# Substitutions in a nanobody designed against ribosomal protein bS6

The surface covered by this nanobody comprised an exposed β-strand, a neighbouring acidic helix and part of the glutamate-rich tail of small ribosomal subunit protein bS6, from the FCB group. All structures and outcomes here were computed, and none was measured.

Target sequence: MSRHYELTLIVDSQSGDEAVSQVVEKYESFLNDNGADPVVADRRGVRKLAYEIKKQVQADYTYFQFTGESPMVQEMDRQLRLDQSVLRHLFIKMDQAPIVPNEEPETDSENGDELSGEEQSDSSEESKE

Starting nanobody: DVQLVESGGGLVQPGGSLRLSCAASGDFFRLIRMGWYRQAPGKQRELVATITSSGRTNYADSVKGRFTISRDNAKNTVYLQMNSLRPEDTAVYYCNAYFRRRGYIYVNYWGQGTLVTVSS

Structure prediction before any mutation:
Amino acid sequence: MSRHYELTLIVDSQSGDEAVSQVVEKYESFLNDNGADPVVADRRGVRKLAYEIKKQVQADYTYFQFTGESPMVQEMDRQLRLDQSVLRHLFIKMDQAPIVPNEEPETDSENGDELSGEEQSDSSEESKE
Amino acid sequence: DVQLVESGGGLVQPGGSLRLSCAASGDFFRLIRMGWYRQAPGKQRELVATITSSGRTNYADSVKGRFTISRDNAKNTVYLQMNSLRPEDTAVYYCNAYFRRRGYIYVNYWGQGTLVTVSS
Repeated sequence: MSRHYELTLIVDSQSGDEAVSQVVEKYESFLNDNGADPVVADRRGVRKLAYEIKKQVQADYTYFQFTGESPMVQEMDRQLRLDQSVLRHLFIKMDQAPIVPNEEPETDSENGDELSGEEQSDSSEESKE
Repeated sequence: DVQLVESGGGLVQPGGSLRLSCAASGDFFRLIRMGWYRQAPGKQRELVATITSSGRTNYADSVKGRFTISRDNAKNTVYLQMNSLRPEDTAVYYCNAYFRRRGYIYVNYWGQGTLVTVSS
């Protein structure tokens, strides 16, 4: 049975942006390869930590929202706990599916162009810590 | 991975103009849209303008007729031409991009922000 989740992923940023991206993309690939659909990643960048973790006062934040099955999340949780580049992670069950951006809703050159297919309700900045 | 690099912010007098640019570089399958958001002190971040991969634009009502979003032919750089600037346009302007990776994974990136100050 699929459920909706948010994963907060906090990654060690000392090795630079490329190293962080490799860690984030590892977990993107895990979600894709294990049938999560949809998957929306929000890359927030380096942010200050509330307290030191492994002598670091800042780290890279990514939020994943996805729909997937519980066994996949359990395995992901196990891998995240063992990953030395991941300073913290948190799963939250969500009531609603991830919001996916519309792709190319308009196709053609008809002269009767209506303003449709564009979503204005991008989510406001929500900080979850 | 993707990087967004913003430039063009600064101090300008009311009625003046600025042009912001944002270059996207990196590895992605399909760019869905790019755009600009802004955040004034003590306010929520708000949409300013977006442009899709097909070139469709959308603007906040507060900037229609004064701001123009465009992109170059390479589709990796977007511009925001800001004319007839007002003190209320003072904010940090953030570049934003949505793209799709293989397998229908959607990724939302934000730039670092560029400060625009409109003051006499």

Residues are numbered sequentially along each chain, without an antibody numbering scheme. At the start, the binder's CDR3 lay along the target strand, with Tyr106 and Asn108 making backbone hydrogen bonds to target Val39, Ala41 and Arg43. Binder Arg101 formed salt bridges with Glu25 and Glu28 on the helix, while CDR1 and CDR2 touched the tail.

## Trial 1: V107L+Y109H

For V107L+Y109H, we expected much weaker binding than for the starting design. Binder Val107 had packed against target Ala41, and Tyr109 had lain against target Arg43 and hydrogen-bonded to it. The variant had no reliable placement. Leucine may have fitted the strand less well than β-branched valine, or histidine may have been too short to replace tyrosine.

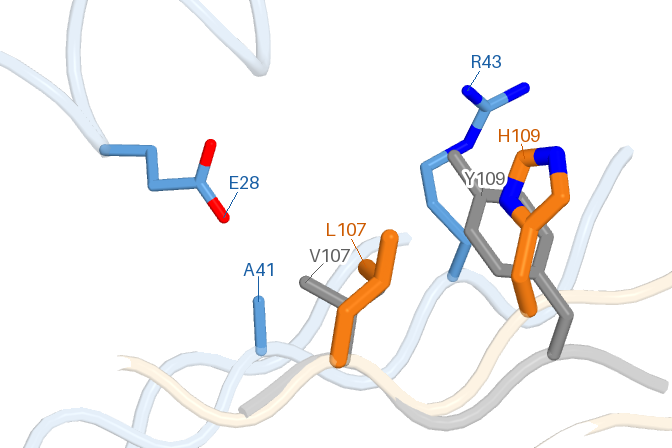
V107L+Y109H near target Glu28, Ala41 and Arg43, with old side chains gray, new ones orange and target residues blue. Only one of the repeated predictions is pictured each time, with dashes for its possible hydrogen bonds; some don't hold up in repeat predictions, and the text doesn't count them.

## Trial 2: Y98F+Y104N

Once Y98F+Y104N was made, the predicted interaction was strengthened. In CDR3, Phe98 kept the tyrosine's contact with target Pro101 and added Val40, both suitable partners for a nonpolar ring. Tyr104 had only grazed target Val39, whereas Asn104 paired with its backbone and hydrogen-bonded to Asp37. The binder shifted, and its Arg102 gained a hydrogen bond to target Ser29. Either substitution could have helped, and both were carried forward.

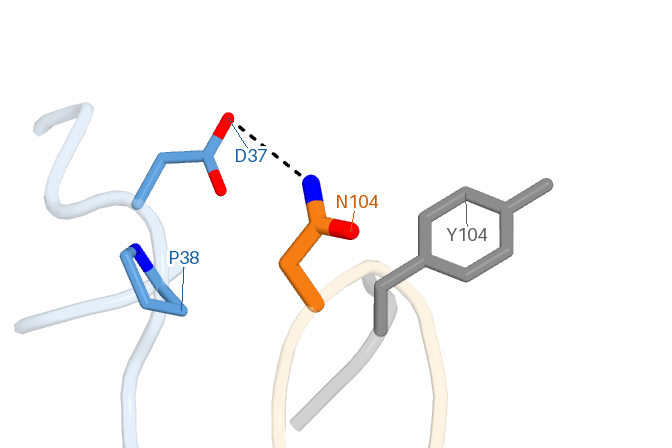
Y104N beside target Asp37 and Pro38.

## Trial 3: R33K+I105P

The R33K+I105P variant was judged far worse in predicted binding than the best design so far. Arg33 in CDR1 had only brushed target Pro101, but Ile105 had packed between helix and strand against target Glu28, Asn32 and Val39. No dependable complex emerged. Proline plausibly removed that packing and distorted the neighbouring strand pairing.

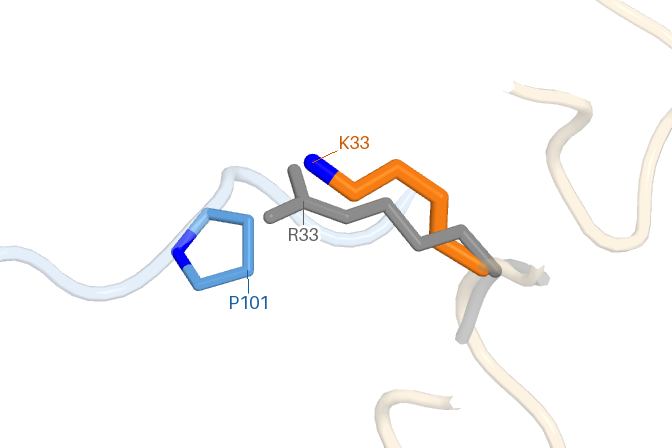
R33K near target Pro101, with the variant laid onto the earlier design's pose.

## Trial 4: R56K+Y106F

With R56K+Y106F, the nanobody became a weaker predicted binder. Arg56 in CDR2 had rested on target Leu115, while lysine only skimmed Glu106. Phe106 retained the tyrosine's backbone bonds and its packing on target Val40 and Val100. The loss may instead have reflected the shifted pose, which broke binder Arg30's salt bridge to target Glu106 and the hydrogen bonds from binder Arg102 and Asn108 to Ser29 and Asp42.

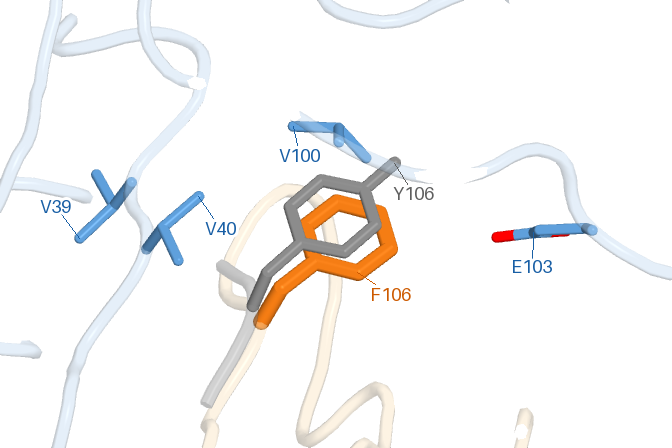
Y106F among target Val39, Val40, Val100 and Glu103.

## Trial 5: S54T+N104D

S54T+N104D was likely very detrimental to binding, and the variant could not be placed with confidence. Binder Ser54 had hydrogen-bonded to target Glu104 and touched Leu115. Binder Asn104 had bonded to target Asp37, so aspartate probably replaced a hydrogen-bond donor with a repelling charge, although the added methyl of threonine may also have mattered.

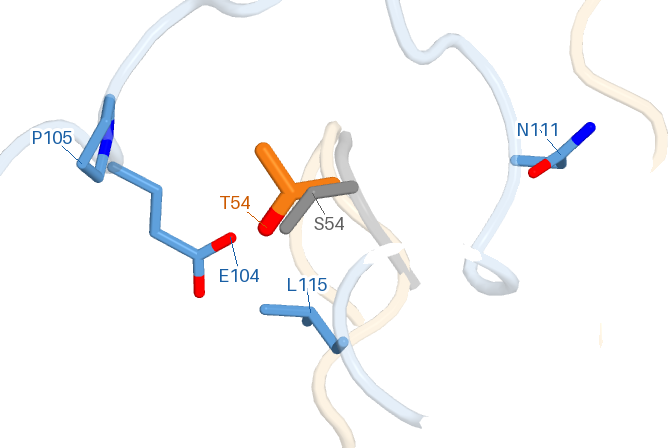
S54T near target Glu104, Pro105, Asn111 and Leu115, with the variant laid onto the earlier design's pose.

## Trial 6: S54V+V107E

Upon S54V+V107E, the complex was predicted to form far less readily. Binder Val54 lacked serine's hydroxyl and kept no stable contact. In a different pose, Glu107 formed a salt bridge with target Lys93 in place of valine's packing on Ala41. A charged side chain may have been ill-suited to that small nonpolar site.

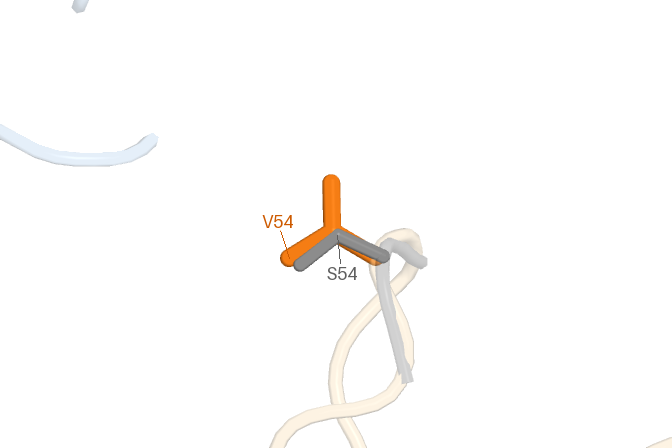
S54V with the old binder laid onto the new pose and no target residue near enough to draw.

## Trial 7: N104I+Y106A

For N104I+Y106A, we expected weaker binding than for the best design so far. Binder Ile104 touched target Asn32 and Asp37 but lost the hydrogen bonds to Asp37 and the Val39 backbone. Ala106 kept its backbone pairing but was too small to cover target Val40 and Val100. The binder also shifted and lost its Arg30 salt bridge. Strand pairing apparently needed support from the side chains.

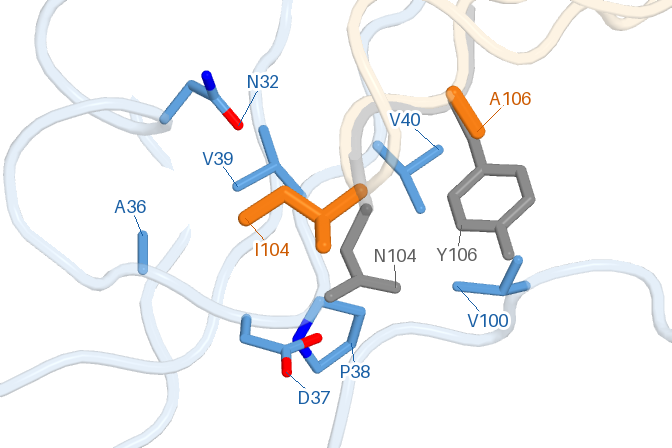
N104I+Y106A near target Asn32, Asp37, Val39, Val40 and Val100.

## Trial 8: R30S+S54D

Once R30S+S54D was made, the modelled interaction was undermined. Binder Ser30 made no lasting contact where arginine had paired with target Glu106, and Asp54 gave up Glu104 and Leu115 for a faint contact with target Ser109. Both changes made the binder more negative beside an acidic tail. This may have outweighed a new backbone bond between binder Trp110 and target Arg43.

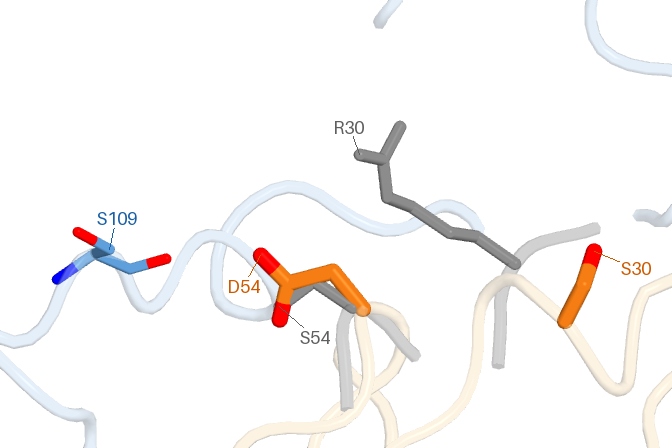
R30S+S54D near target Ser109, with the old binder laid onto the new pose.

## Trial 9: I32R+N108T

The I32R+N108T variant was judged worse in predicted binding. Ile32 in CDR1 had packed against target Pro101 and Glu103, while arginine only grazed Thr107 and Ser109 and found no salt bridge. Binder Thr108 preserved the backbone pairing and the hydrogen bond to target Asp42, but no longer packed against it. The pose shifted and the Arg30 salt bridge disappeared, leaving several possible causes.

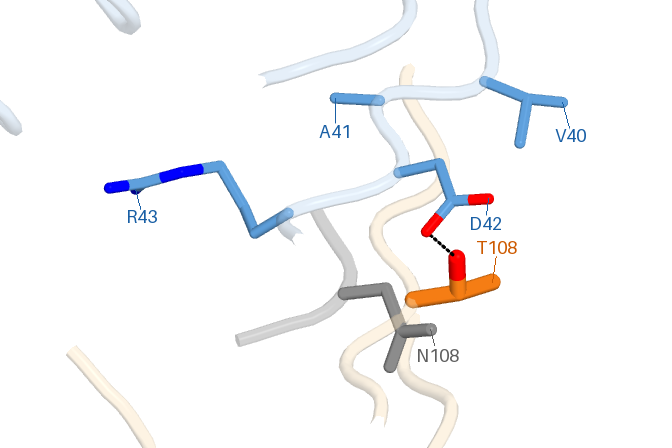
N108T beside target Val40, Ala41, Asp42 and Arg43.

## Trial 10: I32Y+F99V

With I32Y+F99V, the nanobody became a tighter predicted binder. Its Tyr32 gave up Pro101 and Glu103 and only brushed target Asp108. In CDR3, Val99 packed on Asp108, where phenylalanine had made no consistent contact. As the pose shifted, binder Arg100 gained packing on target Pro105 and a backbone bond to Asp108.

The Arg30 salt bridge and the side-chain hydrogen bonds of Arg102 and Asn108 were lost, just as in trial 4, so those losses alone could not explain that result. The new tail contacts may have compensated here. Both substitutions were kept.

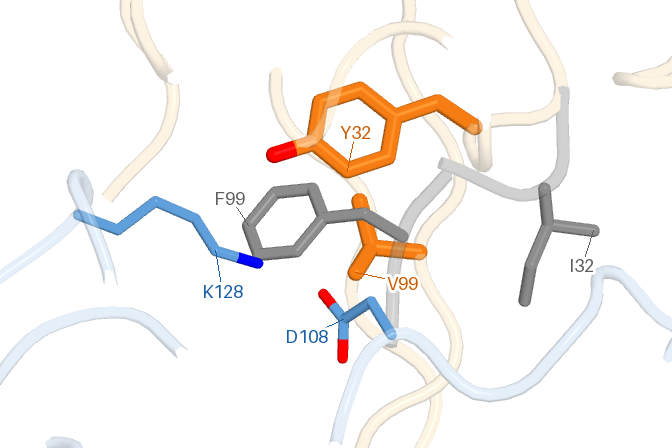
I32Y+F99V near target Asp108 and Lys128, with the old binder laid onto the new pose.

## Trial 11: R33K+G103P

R33K+G103P was likely beneficial for binding. Binder Lys33 only skimmed target Pro101 and Glu103, where arginine had packed on Pro101, and Pro103 in CDR3 lost glycine's slight contact with target Asn32. The gains lay nearby: binder Arg101 packed on target Glu28, Arg102 packed on Asn32, and Asn104 moved its hydrogen bond from Asp37 to Asn32.

Proline may have stiffened the loop in a shape that suited the helix. Both substitutions were carried forward, and the tolerance of R33K pointed to I105P as the likelier problem in trial 3.

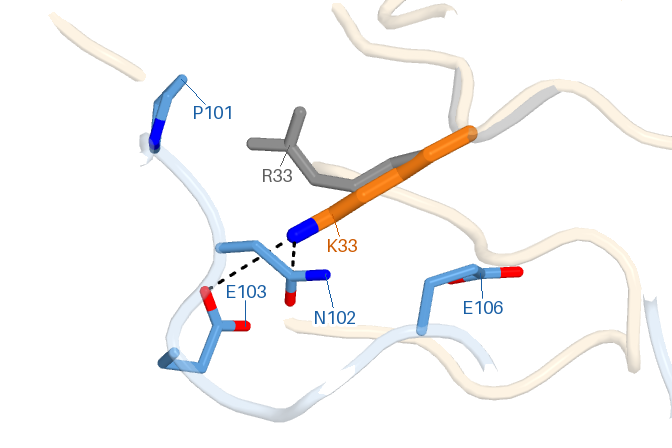
R33K near target Pro101, Asn102, Glu103 and Glu106, with the old binder laid onto the new pose.

## Trial 12: F28I+N104Y

Upon F28I+N104Y, the complex was predicted to form much less readily. Neither residue at CDR1 position 28 held a target contact, though an effect on loop shape remained possible. Binder Tyr104 kept the Asp37 packing and Val39 backbone pairing, but lost the hydrogen bonds to target Asn32 and the Ala36 backbone. The compact amide seemed better suited to this polar corner.

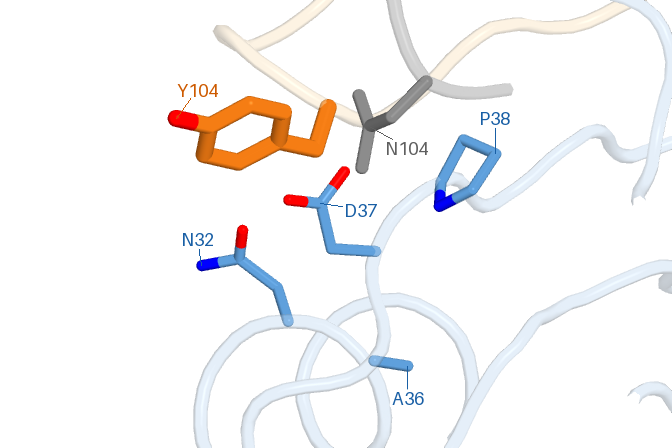
N104Y beside target Asn32, Ala36, Asp37 and Pro38.

## Trial 13: S53N+Y106W

For S53N+Y106W, we expected binding on par with the best design so far. Asn53 in CDR2 hydrogen-bonded to target Glu110, whereas serine had only grazed Glu106. Binder Trp106 kept the backbone pairing and the Val100 contact, exchanging target Val40 for Pro38. The site appeared to accommodate a larger ring, but the pair offered no net gain and was not kept.

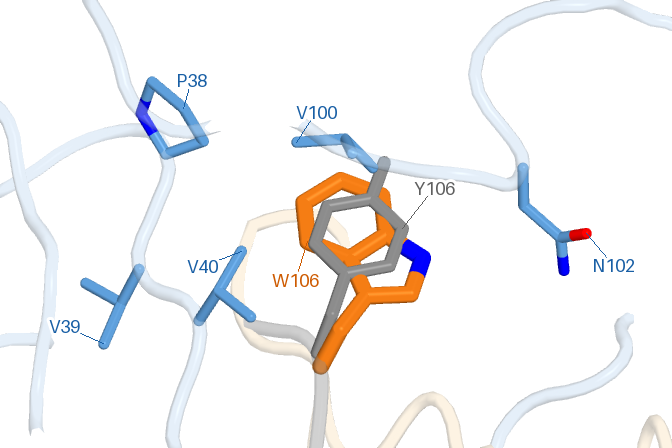
Y106W among target Pro38, Val39, Val40, Val100 and Asn102.

## Trial 14: Y32F+K33D

Once Y32F+K33D was made, the predicted interaction was severely undermined, with no credible binding pose. Binder Tyr32 had by then held no stable contact, and Lys33 had lightly touched target Pro101 and Glu103. Such sparse contacts explained little, but reversing a positive charge beside the acidic tail may have caused repulsion.

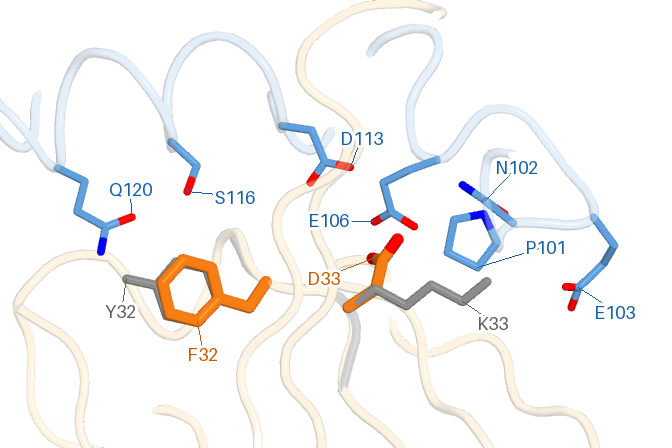
Y32F+K33D near target Pro101, Glu103 and Glu106, with the variant laid onto the earlier design's pose.

## Trial 15: Y106V+V107A

The Y106V+V107A variant was judged far worse in predicted binding and had no reliable placement. Binder Tyr106 had covered target Val40 and Val100, and Val107 had covered Ala41. Shrinking both probably removed too much nonpolar packing from the centre of the paired strands.

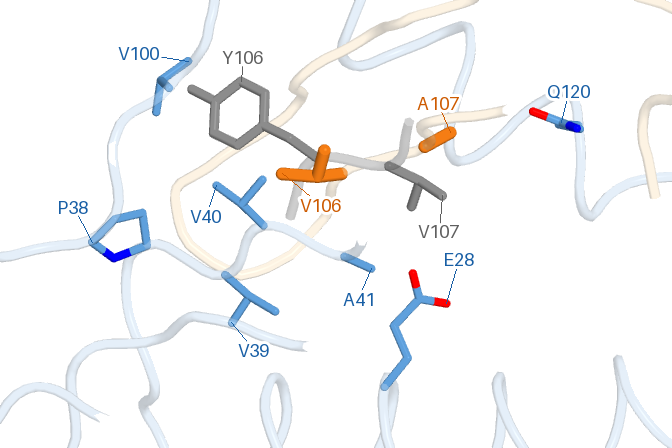
Y106V+V107A near target Val39, Val40, Ala41 and Val100, with the variant laid onto the earlier design's pose.

## Trial 16: T50R+R100H

With T50R+R100H, the nanobody became a much weaker predicted binder. Neither Thr50 in CDR2 nor Arg100 in CDR3 had held a persistent contact in the best design so far. In a different pose, Arg50 brushed target Leu115 and Ser116, while His100 packed on Glu106 and bonded to its backbone. These contacts did not explain the large loss.

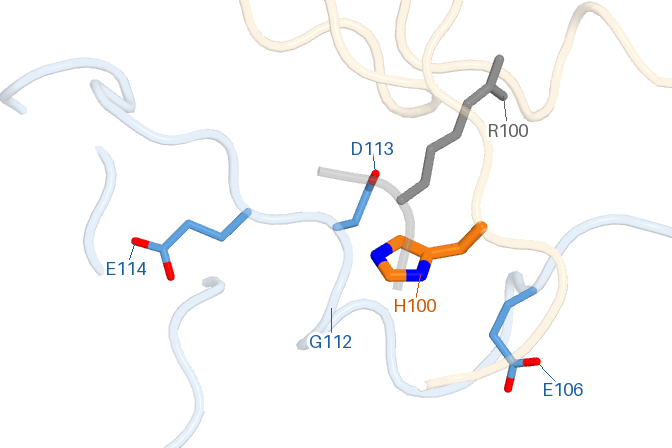
R100H near target Glu106, Gly112, Asp113 and Glu114.

## What the predictions favor

The best design overall came from trial 11 and carried I32Y+R33K+Y98F+F99V+G103P+Y104N. It had a confidently modelled interface and far better predicted binding than the start.

Final nanobody: DVQLVESGGGLVQPGGSLRLSCAASGDFFRLYKMGWYRQAPGKQRELVATITSSGRTNYADSVKGRFTISRDNAKNTVYLQMNSLRPEDTAVYYCNAFVRRRPNIYVNYWGQGTLVTVSS

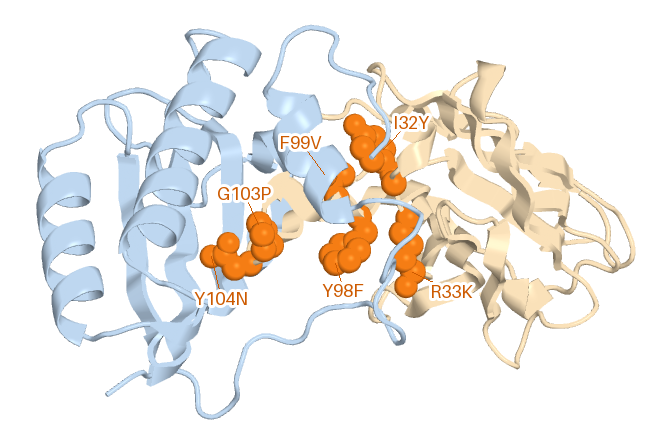
The final complex, with the target pale blue, the binder pale orange and side chains that differ from the start as orange spheres.

Because substitutions came in pairs, single-position preferences remained inferences. The predictions favored a CDR3 whose positions 104, 106 and 108 paired with the backbone of target Val39, Ala41 and Arg43. Along it, they favored a small neutral amide at 104, isoleucine at 105 between helix and strand, a large aromatic at 106 by target Val100, and valine at 107 over Ala41.

Around this core, binder Phe98 covered target Pro101, Arg101 paired with Glu25 and Glu28, and Pro103 plausibly steadied the loop. Binder Tyr109 and Asp1 engaged target Arg43, and Trp110 bonded to Asp42. Contacts farther along the tail came and went and were a poor guide to outcome.

The predictions argued against proline at binder position 105, smaller side chains at 106 and 107, and added acidic residues at 33, 54, 104 or 107 facing this already acidic target.